# Designing a minibinder against sporulation initiation phosphotransferase F

A lone phenylalanine, set on a strand among helices and loops, is the only aromatic residue at this site on the bacterial protein sporulation initiation phosphotransferase F. Here we follow an 85-residue minibinder aimed at it. All structures and binding effects come from computation, and however plausible, none has been measured.

Target sequence: MGNERKKILVVDDEVLIGITLRIVLSSEGAVEYAANGKEALEKIAGATYDVFIVDMNMPIMNGMEFYKEAVKTFSGIKERIIFFTGTCEESCLSFFREHKLRYLAKPSEPEYLKDSVREILEQNQTLIVNS

Starting binder: MKKKKYSKKEKKELSDRYKTYSFFAKAVLKILEELGSDEAFEVAKPFLKEMFKIAQELGSEELFYEFLESVKDERKEEKKRKKKR

Folding the sequences together gives this model.
């Protein structure tokens, strides 16, 4: 893999979203998939990722719960995460605003998500010198 | 057995899922066709299947056929742009 290929973790309980984002984002990096926050935590324990795309509404462990756990163990996740989520109640929106977290609402065109991924990769390019 | 009795919130959630799938299906078709893949429709087929099912649940099958026509129109426009040289 080396430093040439970026890694993107998609966390969403809809497997079709993961399949599609692997194709849509293939020019930006290698996409891996987790069906819930618990699977995502297991993956970040064993690997590093450059971008996270996380749905809020998932079974077992939702996106907010995932983030609160991940921030304890994965340095820099705040700079690398995008929430891609459907209808959000005010508590969700307040959480994003308060923590200055990126999000995009479903439904939206995947090109906006691709742009956000590219922005994250560009901003963090100077920080990923050695692994 | 079951009839289409959805609350207003449930209808919105179905509509949002339909729109999400439509955006993603268009993106997949566009990307794979640009790469010359013969698998574009096979990859998009699960989305198309779910979109049709949702359209049936909402009593709005015309939305699905309009989507198919829009995809055909976008492909024709893209071919015209490539030949404009």
């Amino acid at each position: 893999m080396g430093n040439e290929r970026k890694k993107i973790l998609v966390v969403d309980d809809e497997v079709l979203i993961g399949i599609t984002l692997r194709i849509v984002l293939s020019s930006e990096g290698a996409v891996e998939y987790a069906a819930n926050g618990k699977e995502a935590l297991e993956k970040i324990a064993g690997a590093t990722y450059d971008v996270f795309i996380v749905d809020m509404n998932m079974p077992i462990m939702n996106g907010m719960e995932f983030y609160k756990e991940a921030v304890k163990t994965f340095s820099g996740i705040k700079e690398r995460i995008i929430f891609f989520t459907g209808t959000c109640e005010e508590s969700c929106l307040s959480f994003f605003r308060e923590h200055k977290l990126r999000y995009l609402a479903k439904p939206s065109e995947p090109e906006y998500l691709k742009d956000s991924v590219r922005e994250i990769l560009e901003q963090n390019q100077t920080l990923i010198v050695n692994s | 057995m079951k009839k289409k009795k959805y609350s207003k919130k449930e209808k919105k959630e179905l509509s949002d899922r339909y729109k999400t799938y439509s955006f993603f299906a268009k993106a997949v078709l566009k990307i794979l066709e640009e790469l010359g893949s013969d698998e574009a429709f096979e990859v998009a087929k699960p989305f198309l299947k779910e979109m049709f099912k949702i359209a049936q649940e909402l009593g709005s099958e015309e939305l699905f056929y309009e989507f198919l026509e829009s995809v055909k129109d976008e492909r024709k426009e893209e071919k015209k742009r490539k030949k404009k040289r």

Each trial mutates the baseline, meaning the best binder so far, and is compared with it.

## Trial 1: p.Pro46Ala and p.Phe47Tyr

The starting binder has no reliable pose, so Pro46 and Phe47, in its second helix, have no known partners. What follows from replacing the proline and adding a hydroxyl next door?

Prediction: The variant scores above the start and becomes the baseline. Both new residues pack against target Leu16, and Tyr47 also contacts and hydrogen-bonds to target Thr20. Removing proline may steady the helix while tyrosine anchors it, though their contributions cannot be separated.

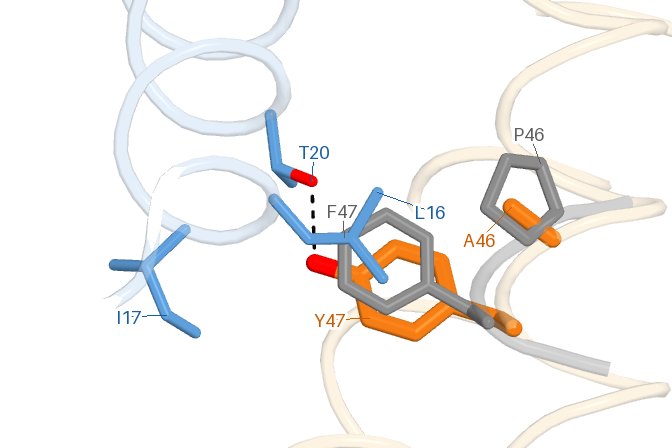
Mutations p.Phe47Tyr and p.Pro46Ala near target Leu16, Ile17 and Thr20, with old side chains gray, new ones orange and target residues blue. Each close-up shows one of several predicted models, with close polar atoms joined by dashes; the text goes by what most predictions agree on, which may be fewer bonds.

## Trial 2: p.Asp16Glu

Asp16, in the binder's first helix, only grazes target Thr87 and Pro107. Does one more methylene matter?

Prediction: The effect is positive, and Glu16 is kept. It hydrogen-bonds to target Thr87, including its backbone, and packs on Pro107, probably because the same charge now reaches farther. Binder Lys9 also gains a salt bridge to target Glu89.

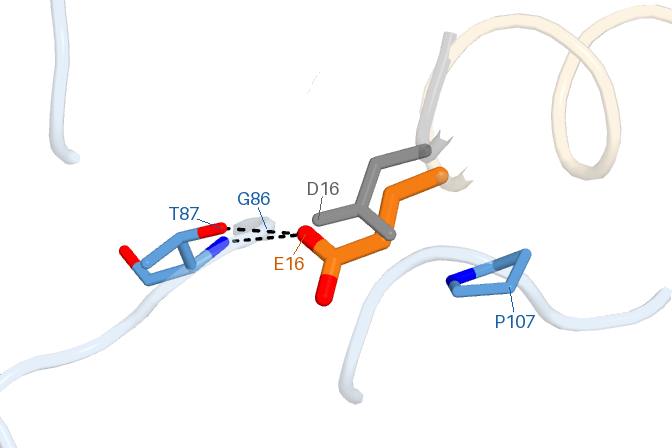
Mutation p.Asp16Glu beside target Gly86, Thr87 and Pro107.

## Trial 3: p.Ile31Tyr and p.Ala46Ser

Binder Ile31 rests on target Ile23, and Ala46 on target Leu16. How do hydroxyl-bearing side chains fare here?

Prediction: This is a large predicted loss. Tyr31 shifts to target Val24 and hydrogen-bonds to Lys114, while Ser46 stays on Leu16. Binder Lys9 loses its salt bridge and Glu16 its bond to the Thr87 backbone, suggesting that the new contacts cost some of the overall fit.

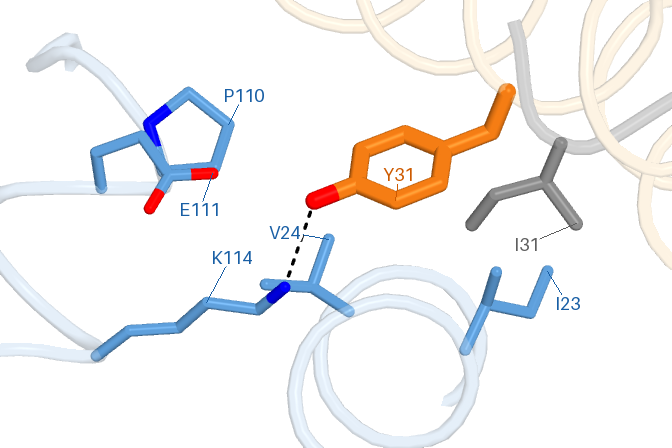
Mutation p.Ile31Tyr with target Ile23, Val24 and Lys114.

## Trial 4: p.Thr20Ile, p.Phe23Trp and p.Phe24Tyr

In the first helix, binder Thr20 touches target Pro107, and Phe23 covers Pro107, Ser108 and Glu109. Binder Phe24 lies among target Ile17, Thr20, Leu21, Phe84 and Pro110. Is there room to enlarge all three?

Prediction: The variant comes out behind. Ile20 adds target Lys106 and Trp23 keeps the same partners, but Tyr24 retains only target Thr20 and Phe84. The combined bulk may hinder seating, although no single mutation can be blamed.

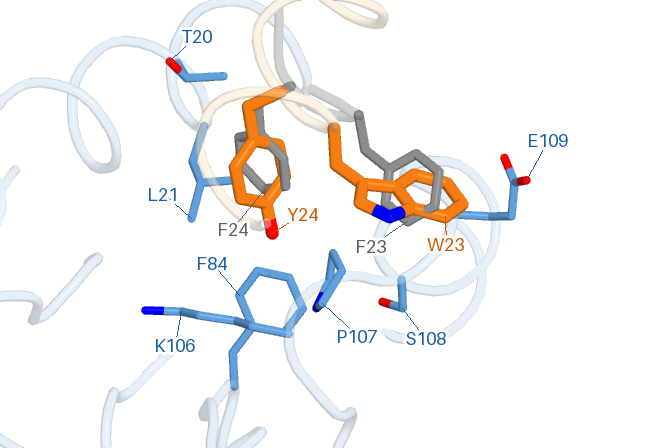
Mutations p.Phe24Tyr and p.Phe23Trp near target Thr20, Phe84 and the Lys106 to Glu109 loop.

## Trial 5: p.Tyr21His, p.Ala27Trp and p.Glu39Met

Binder Tyr21 packs on target Glu14 and Ile17, while Ala27 brushes Val24 and Pro110. Binder Glu39 contacts target Ile19 and Ile23 and forms a salt bridge with Arg22. What is the net effect of these swaps?

Prediction: Together they are predicted to be deleterious. Trp27 packs against target Val24, Glu109 and Pro110, but His21 hardly reaches Glu14 and Met39 keeps only Ile23. The lost salt bridge and packing plausibly outweigh what tryptophan adds.

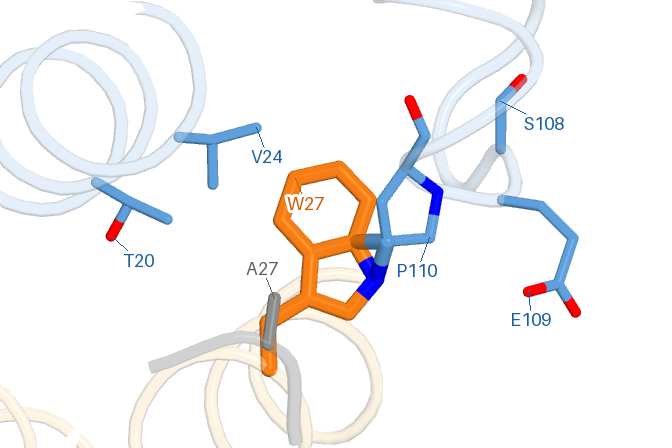
Mutation p.Ala27Trp with target Val24, Glu109 and Pro110.

## Trial 6: p.Glu13Gln and p.Thr20Ser

Binder Glu13 barely meets target Thr87, and binder Thr20 packs on Pro107. Can the design spare a charge and a methyl group?

Prediction: It scores below the baseline. Gln13 has no lasting contact, and Ser20 merely skims target Ile17 and Pro107. Binder Glu16 also loses its bond to the Thr87 backbone. The missing methyl may loosen this region.

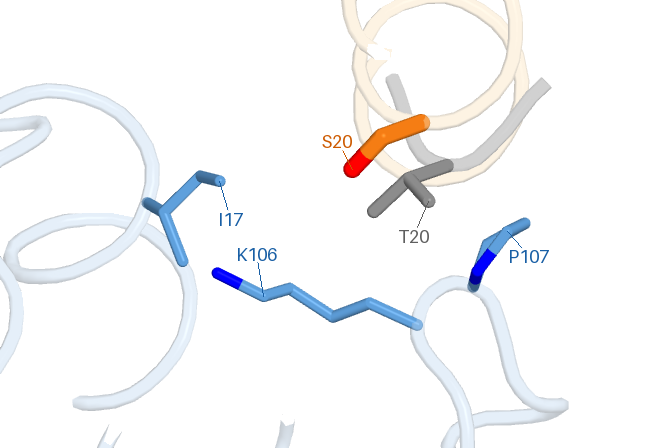
Mutation p.Thr20Ser beside target Ile17, Lys106 and Pro107.

## Trial 7: p.Arg17Lys

Binder Arg17 lies against target Glu14 and forms a salt bridge with it. Does the type of positive side chain matter?

Prediction: The mutation is predicted to be neutral and is not kept. Lys17 preserves that salt bridge, so the charge appears to be enough, even though binder Lys9 loses its pairing with target Glu89.

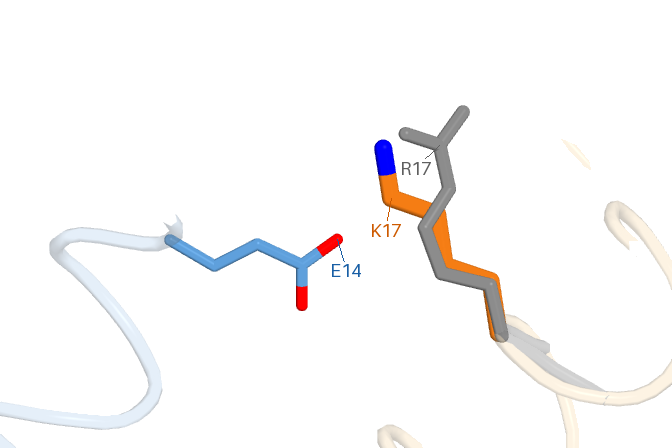
Mutation p.Arg17Lys opposite target Glu14.

## Trial 8: p.Arg17Lys, p.Tyr21Phe and p.Phe24Tyr

Binder Arg17 and Tyr21 both contact target Glu14, with Tyr21 also on Ile17, and Phe24 sits in the hydrophobic patch around Phe84. What happens when lysine comes in and the two rings trade a hydroxyl?

Prediction: The result is a predicted gain, and all three mutations enter the baseline. Lys17 holds the salt bridge, and Phe21 adds target Leu16. Tyr24 packs on target Thr20, Phe84 and Pro107 and hydrogen-bonds to the Ser108 backbone.

Since lysine alone is neutral, the rings probably supply the benefit, despite Glu16 losing its bond to the Thr87 backbone. Tyr24 lacks the Ser108 bond in trial 4, so its value may depend on its neighbors.

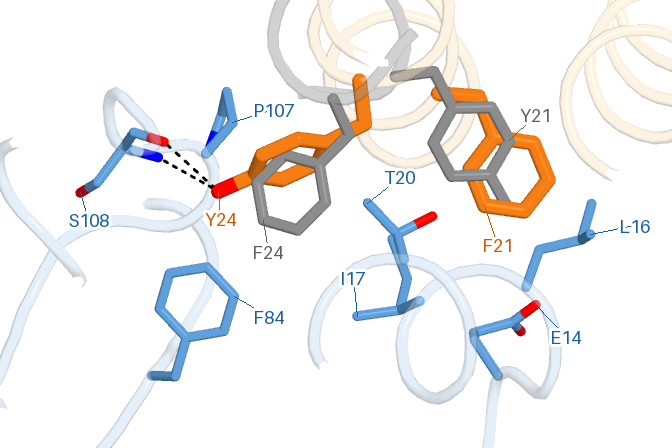
Mutations p.Phe24Tyr and p.Tyr21Phe among target Leu16, Ile17, Phe84, Pro107 and Ser108.

## Trial 9: p.Ser7Thr and p.Tyr24Asp

Ser7, in a binder loop, has no steady partner, whereas Tyr24 touches target Thr20, Phe84, Pro107 and Ser108. Can a small acid stand in for the ring?

Prediction: The variant falls far behind, with no reliable pose. Asp24 is the likelier cause, as it would remove aromatic packing and put a charge in a largely nonpolar patch.

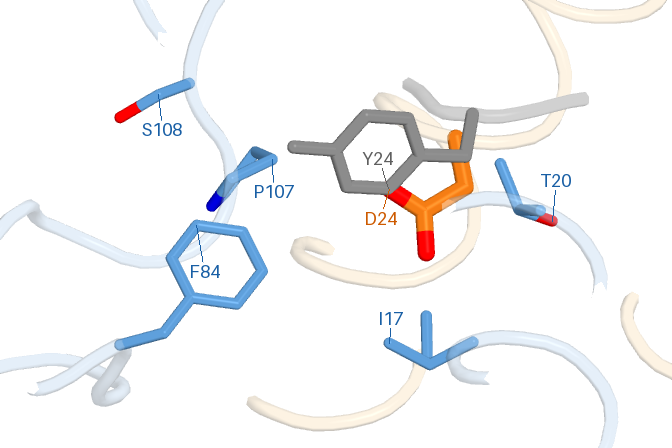
Mutation p.Tyr24Asp, overlaid on the earlier pose, with target Thr20, Phe84, Pro107 and Ser108.

## Trial 10: p.Thr20Ile, p.Phe23His and p.Tyr24Phe

Binder Thr20 now packs on target Lys106, Phe23 spans Pro107 to Glu109, and Tyr24 bonds to the Ser108 backbone. How does a different arrangement of polar groups do?

Prediction: The effect is strongly negative. Ile20 stays on Lys106, and His23 takes over a bond to the Ser108 backbone but loses Glu109. Phe24 keeps only target Thr20 and Phe84. Relocating the hydrogen bond apparently does not make up for the thinner packing.

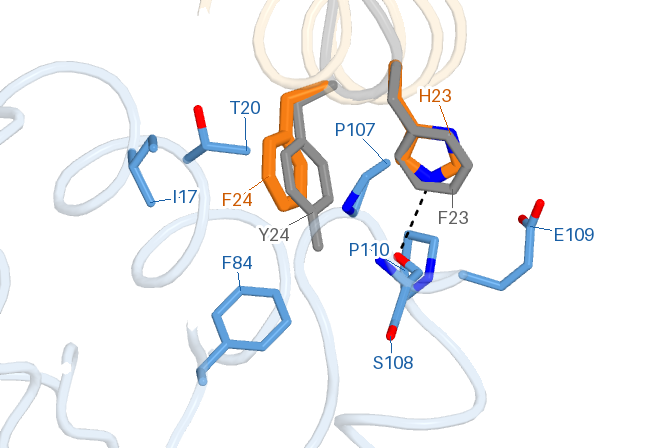
Mutations p.Tyr24Phe and p.Phe23His near target Phe84, Pro107, Ser108 and Glu109.

## Trial 11: p.Arg85Gln

Arg85 is the binder's last residue and makes no steady target contact. Does its charge count?

Prediction: The variant scores far below the baseline and has no dependable pose. The contacts do not explain this, and it may reflect a fragile prediction.

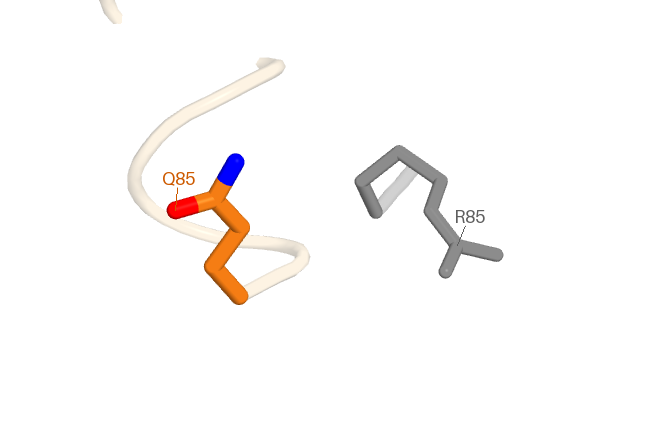
Mutation p.Arg85Gln, overlaid on the earlier pose, with no target residue close enough to draw.

## Trial 12: p.Ala27Val and p.Val71Leu

Binder Ala27 just grazes target Pro110, while Val71, in the third helix, has no regular contact with the target. What does a little more hydrocarbon do?

Prediction: The pair is predicted to be beneficial and is carried forward. Val27 packs on Pro110, probably filling a small gap. Leu71 stays off the interface, but it could contribute through the binder's own fold.

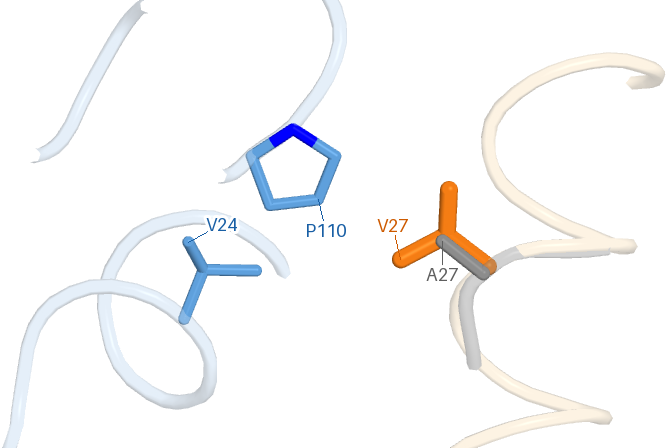
Mutation p.Ala27Val beside target Val24 and Pro110.

## Trial 13: p.Lys2Ser and p.Thr20Ile

Lys2, near the binder's N-terminus, has no steady partner, and binder Thr20 leans on target Lys106. How does isoleucine fare alongside a change in the tail?

Prediction: A large predicted loss follows, and the pose becomes unreliable. Isoleucine is bulkier than threonine and lacks its hydroxyl, but this pair cannot show which mutation is responsible.

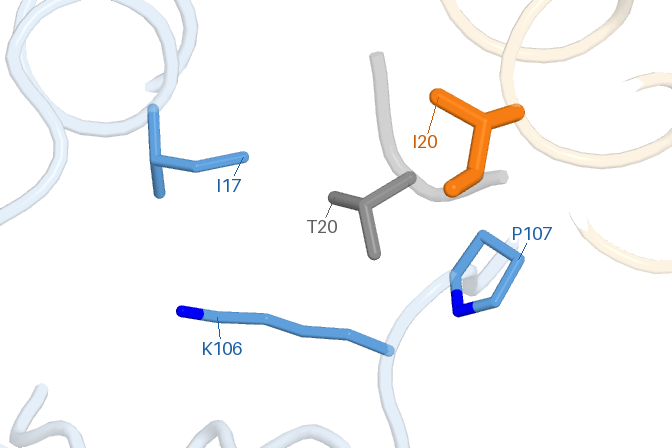
Mutation p.Thr20Ile with target Ile17, Lys106 and Pro107.

## Trial 14: p.Thr20Ile and p.Ser37Asn

Binder Thr20 again starts on target Lys106, and the loop residue Ser37 has no lasting target contact. Does a different companion mutation change the picture?

Prediction: The variant scores about level with the baseline, which stays. Ile20 packs on Lys106, Asn37 finds no partner, and binder Glu16 regains its bond to the Thr87 backbone. Isoleucine can evidently fit in some models.

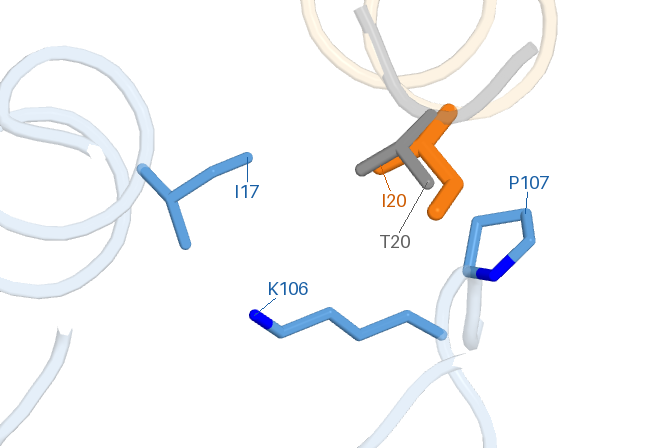
Mutation p.Thr20Ile near target Ile17, Lys106 and Pro107.

## Trial 15: p.Lys5Asn, p.Tyr6Leu and p.Tyr18Phe

Binder Lys5 and Tyr6 lie in the opening loop and Tyr18 in the first helix, all without steady target contacts. Will changing them register?

Prediction: The effect is essentially neutral, and the baseline stands. None of the replacements engages the target, which probably explains the indifference.

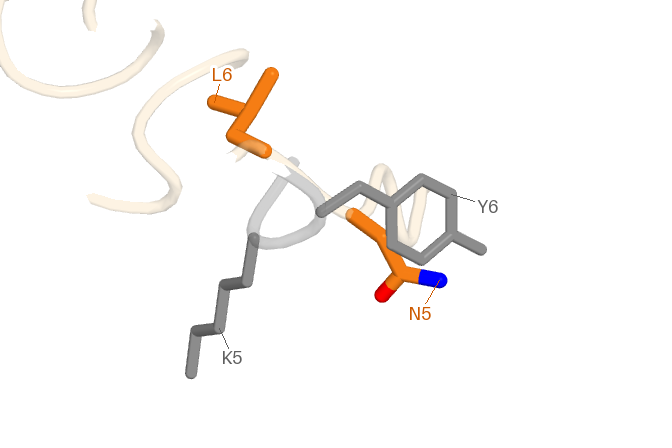
Mutations p.Lys5Asn and p.Tyr6Leu, with the old binder overlaid on the new pose and no target residue close enough to draw.

## Trial 16: p.Thr20Ile

Binder Thr20, packed against target Lys106, is now the only residue changed. What does isoleucine do by itself?

Prediction: It comes out far behind, without a trustworthy pose. The contacts do not explain why adding Asn37 avoids this in trial 14. Isoleucine here seems a risk rather than a certain clash, and no variant carrying it beats its baseline.

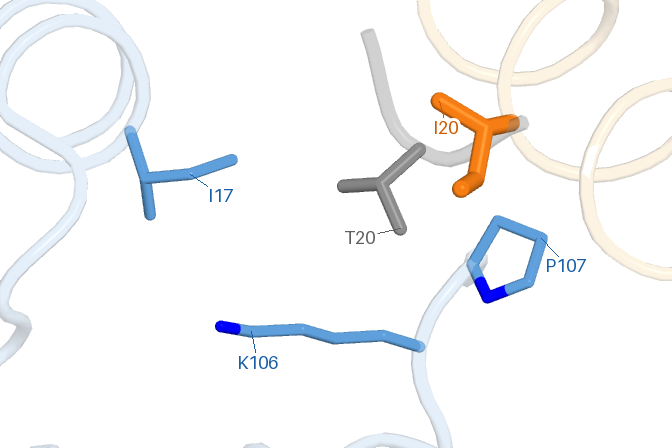
Mutation p.Thr20Ile beside target Ile17, Lys106 and Pro107.

## Trial 17: p.Glu13Gln

Binder Glu13 makes no steady target contact in the current baseline. What does removing its charge do?

Prediction: There is no clear gain or loss, and Glu13 stays. Gln13 also lacks a partner. This points to Ser20 as the likelier problem in trial 6, though the baseline has since changed.

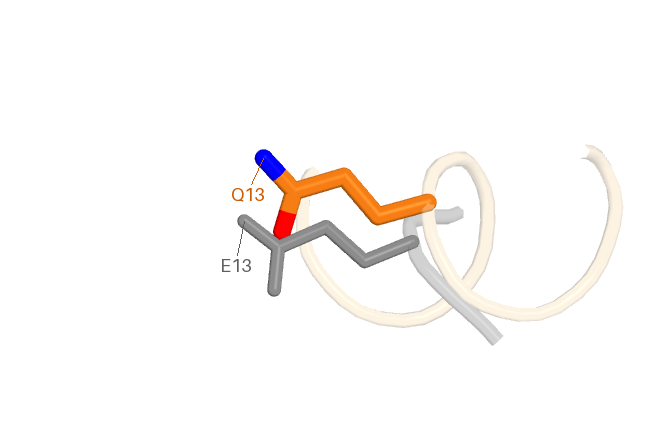
Mutation p.Glu13Gln, with no target residue close enough to draw.

## Trial 18: p.Val28Thr, p.Glu39Arg and p.Val43Leu

Binder Val28 packs on target Thr20 and Val43 on Ile19, while Glu39 pairs with Arg22 and touches Ile23. How does this face respond to an added hydroxyl, a reversed charge and a longer side chain?

Prediction: The combined effect is negative. Leu43 adds target Thr20, but Thr28 scarcely touches it, and Arg39 keeps Ile23 while losing the salt bridge. Repulsion from Arg22 and weaker packing at binder position 28 are both plausible causes.

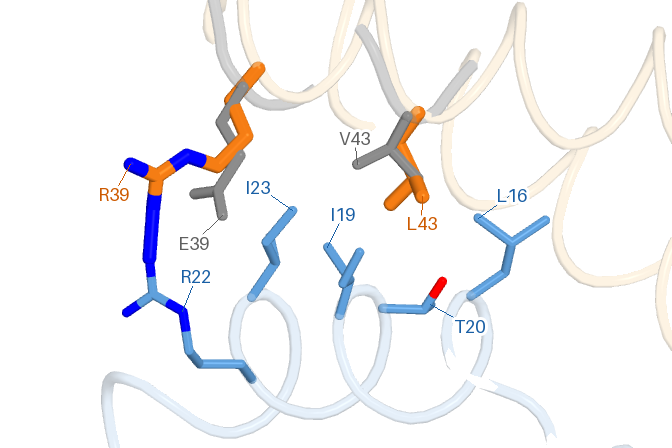
Mutations p.Val43Leu and p.Glu39Arg near target Ile19, Thr20, Arg22 and Ile23.

## The final design

The best design is the one from trial 12. It carries p.Asp16Glu, p.Arg17Lys, p.Tyr21Phe, p.Phe24Tyr, p.Ala27Val, p.Pro46Ala, p.Phe47Tyr and p.Val71Leu, and it scores far above the start, with a confidently predicted interface.

Final binder: MKKKKYSKKEKKELSEKYKTFSFYAKVVLKILEELGSDEAFEVAKAYLKEMFKIAQELGSEELFYEFLESLKDERKEEKKRKKKR

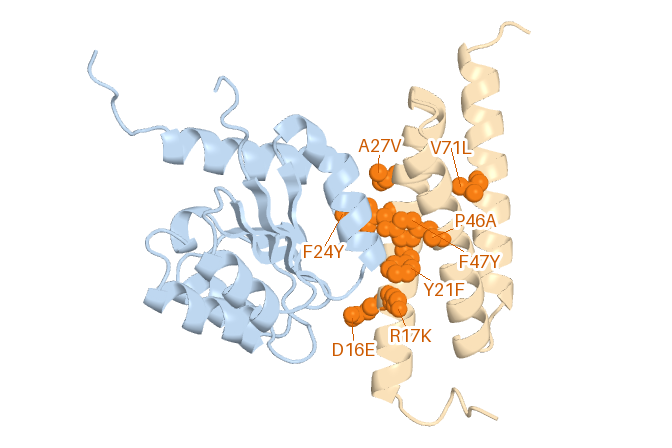
The final complex, with the target pale blue, the binder pale orange and side chains that differ from the start as orange spheres.

## What this target wants

The predictions favor a hydrophobic center built on the binder's first helix. Phe21 covers target Leu16 and Ile17, Phe23 lies along Pro107 to Glu109, and Tyr24 reaches Phe84 while bonding to the Ser108 backbone. Aliphatic Val27, Val28 and Ile31 suit target Pro110, Thr20 and Ile23, respectively. From the second helix, Ala46, Tyr47 and Glu50 pack on target Leu16, Val43 meets Ile19, and Tyr47 hydrogen-bonds to target Thr20 and the Leu16 backbone.

Around that center, the models prefer glutamate at binder position 16 for target Thr87, a positive residue at 17 for Glu14, threonine at 20 against Lys106, and an acid at 39 for Arg22.

They disfavor variants with an acid at binder position 24, large rings at 27 or 31, histidine at 21 or 23, or no acid at 39, although each of these is tested only alongside other mutations. Replacing binder Thr20 is risky, and even a residue away from the interface, such as Arg85, can upset the predicted binding.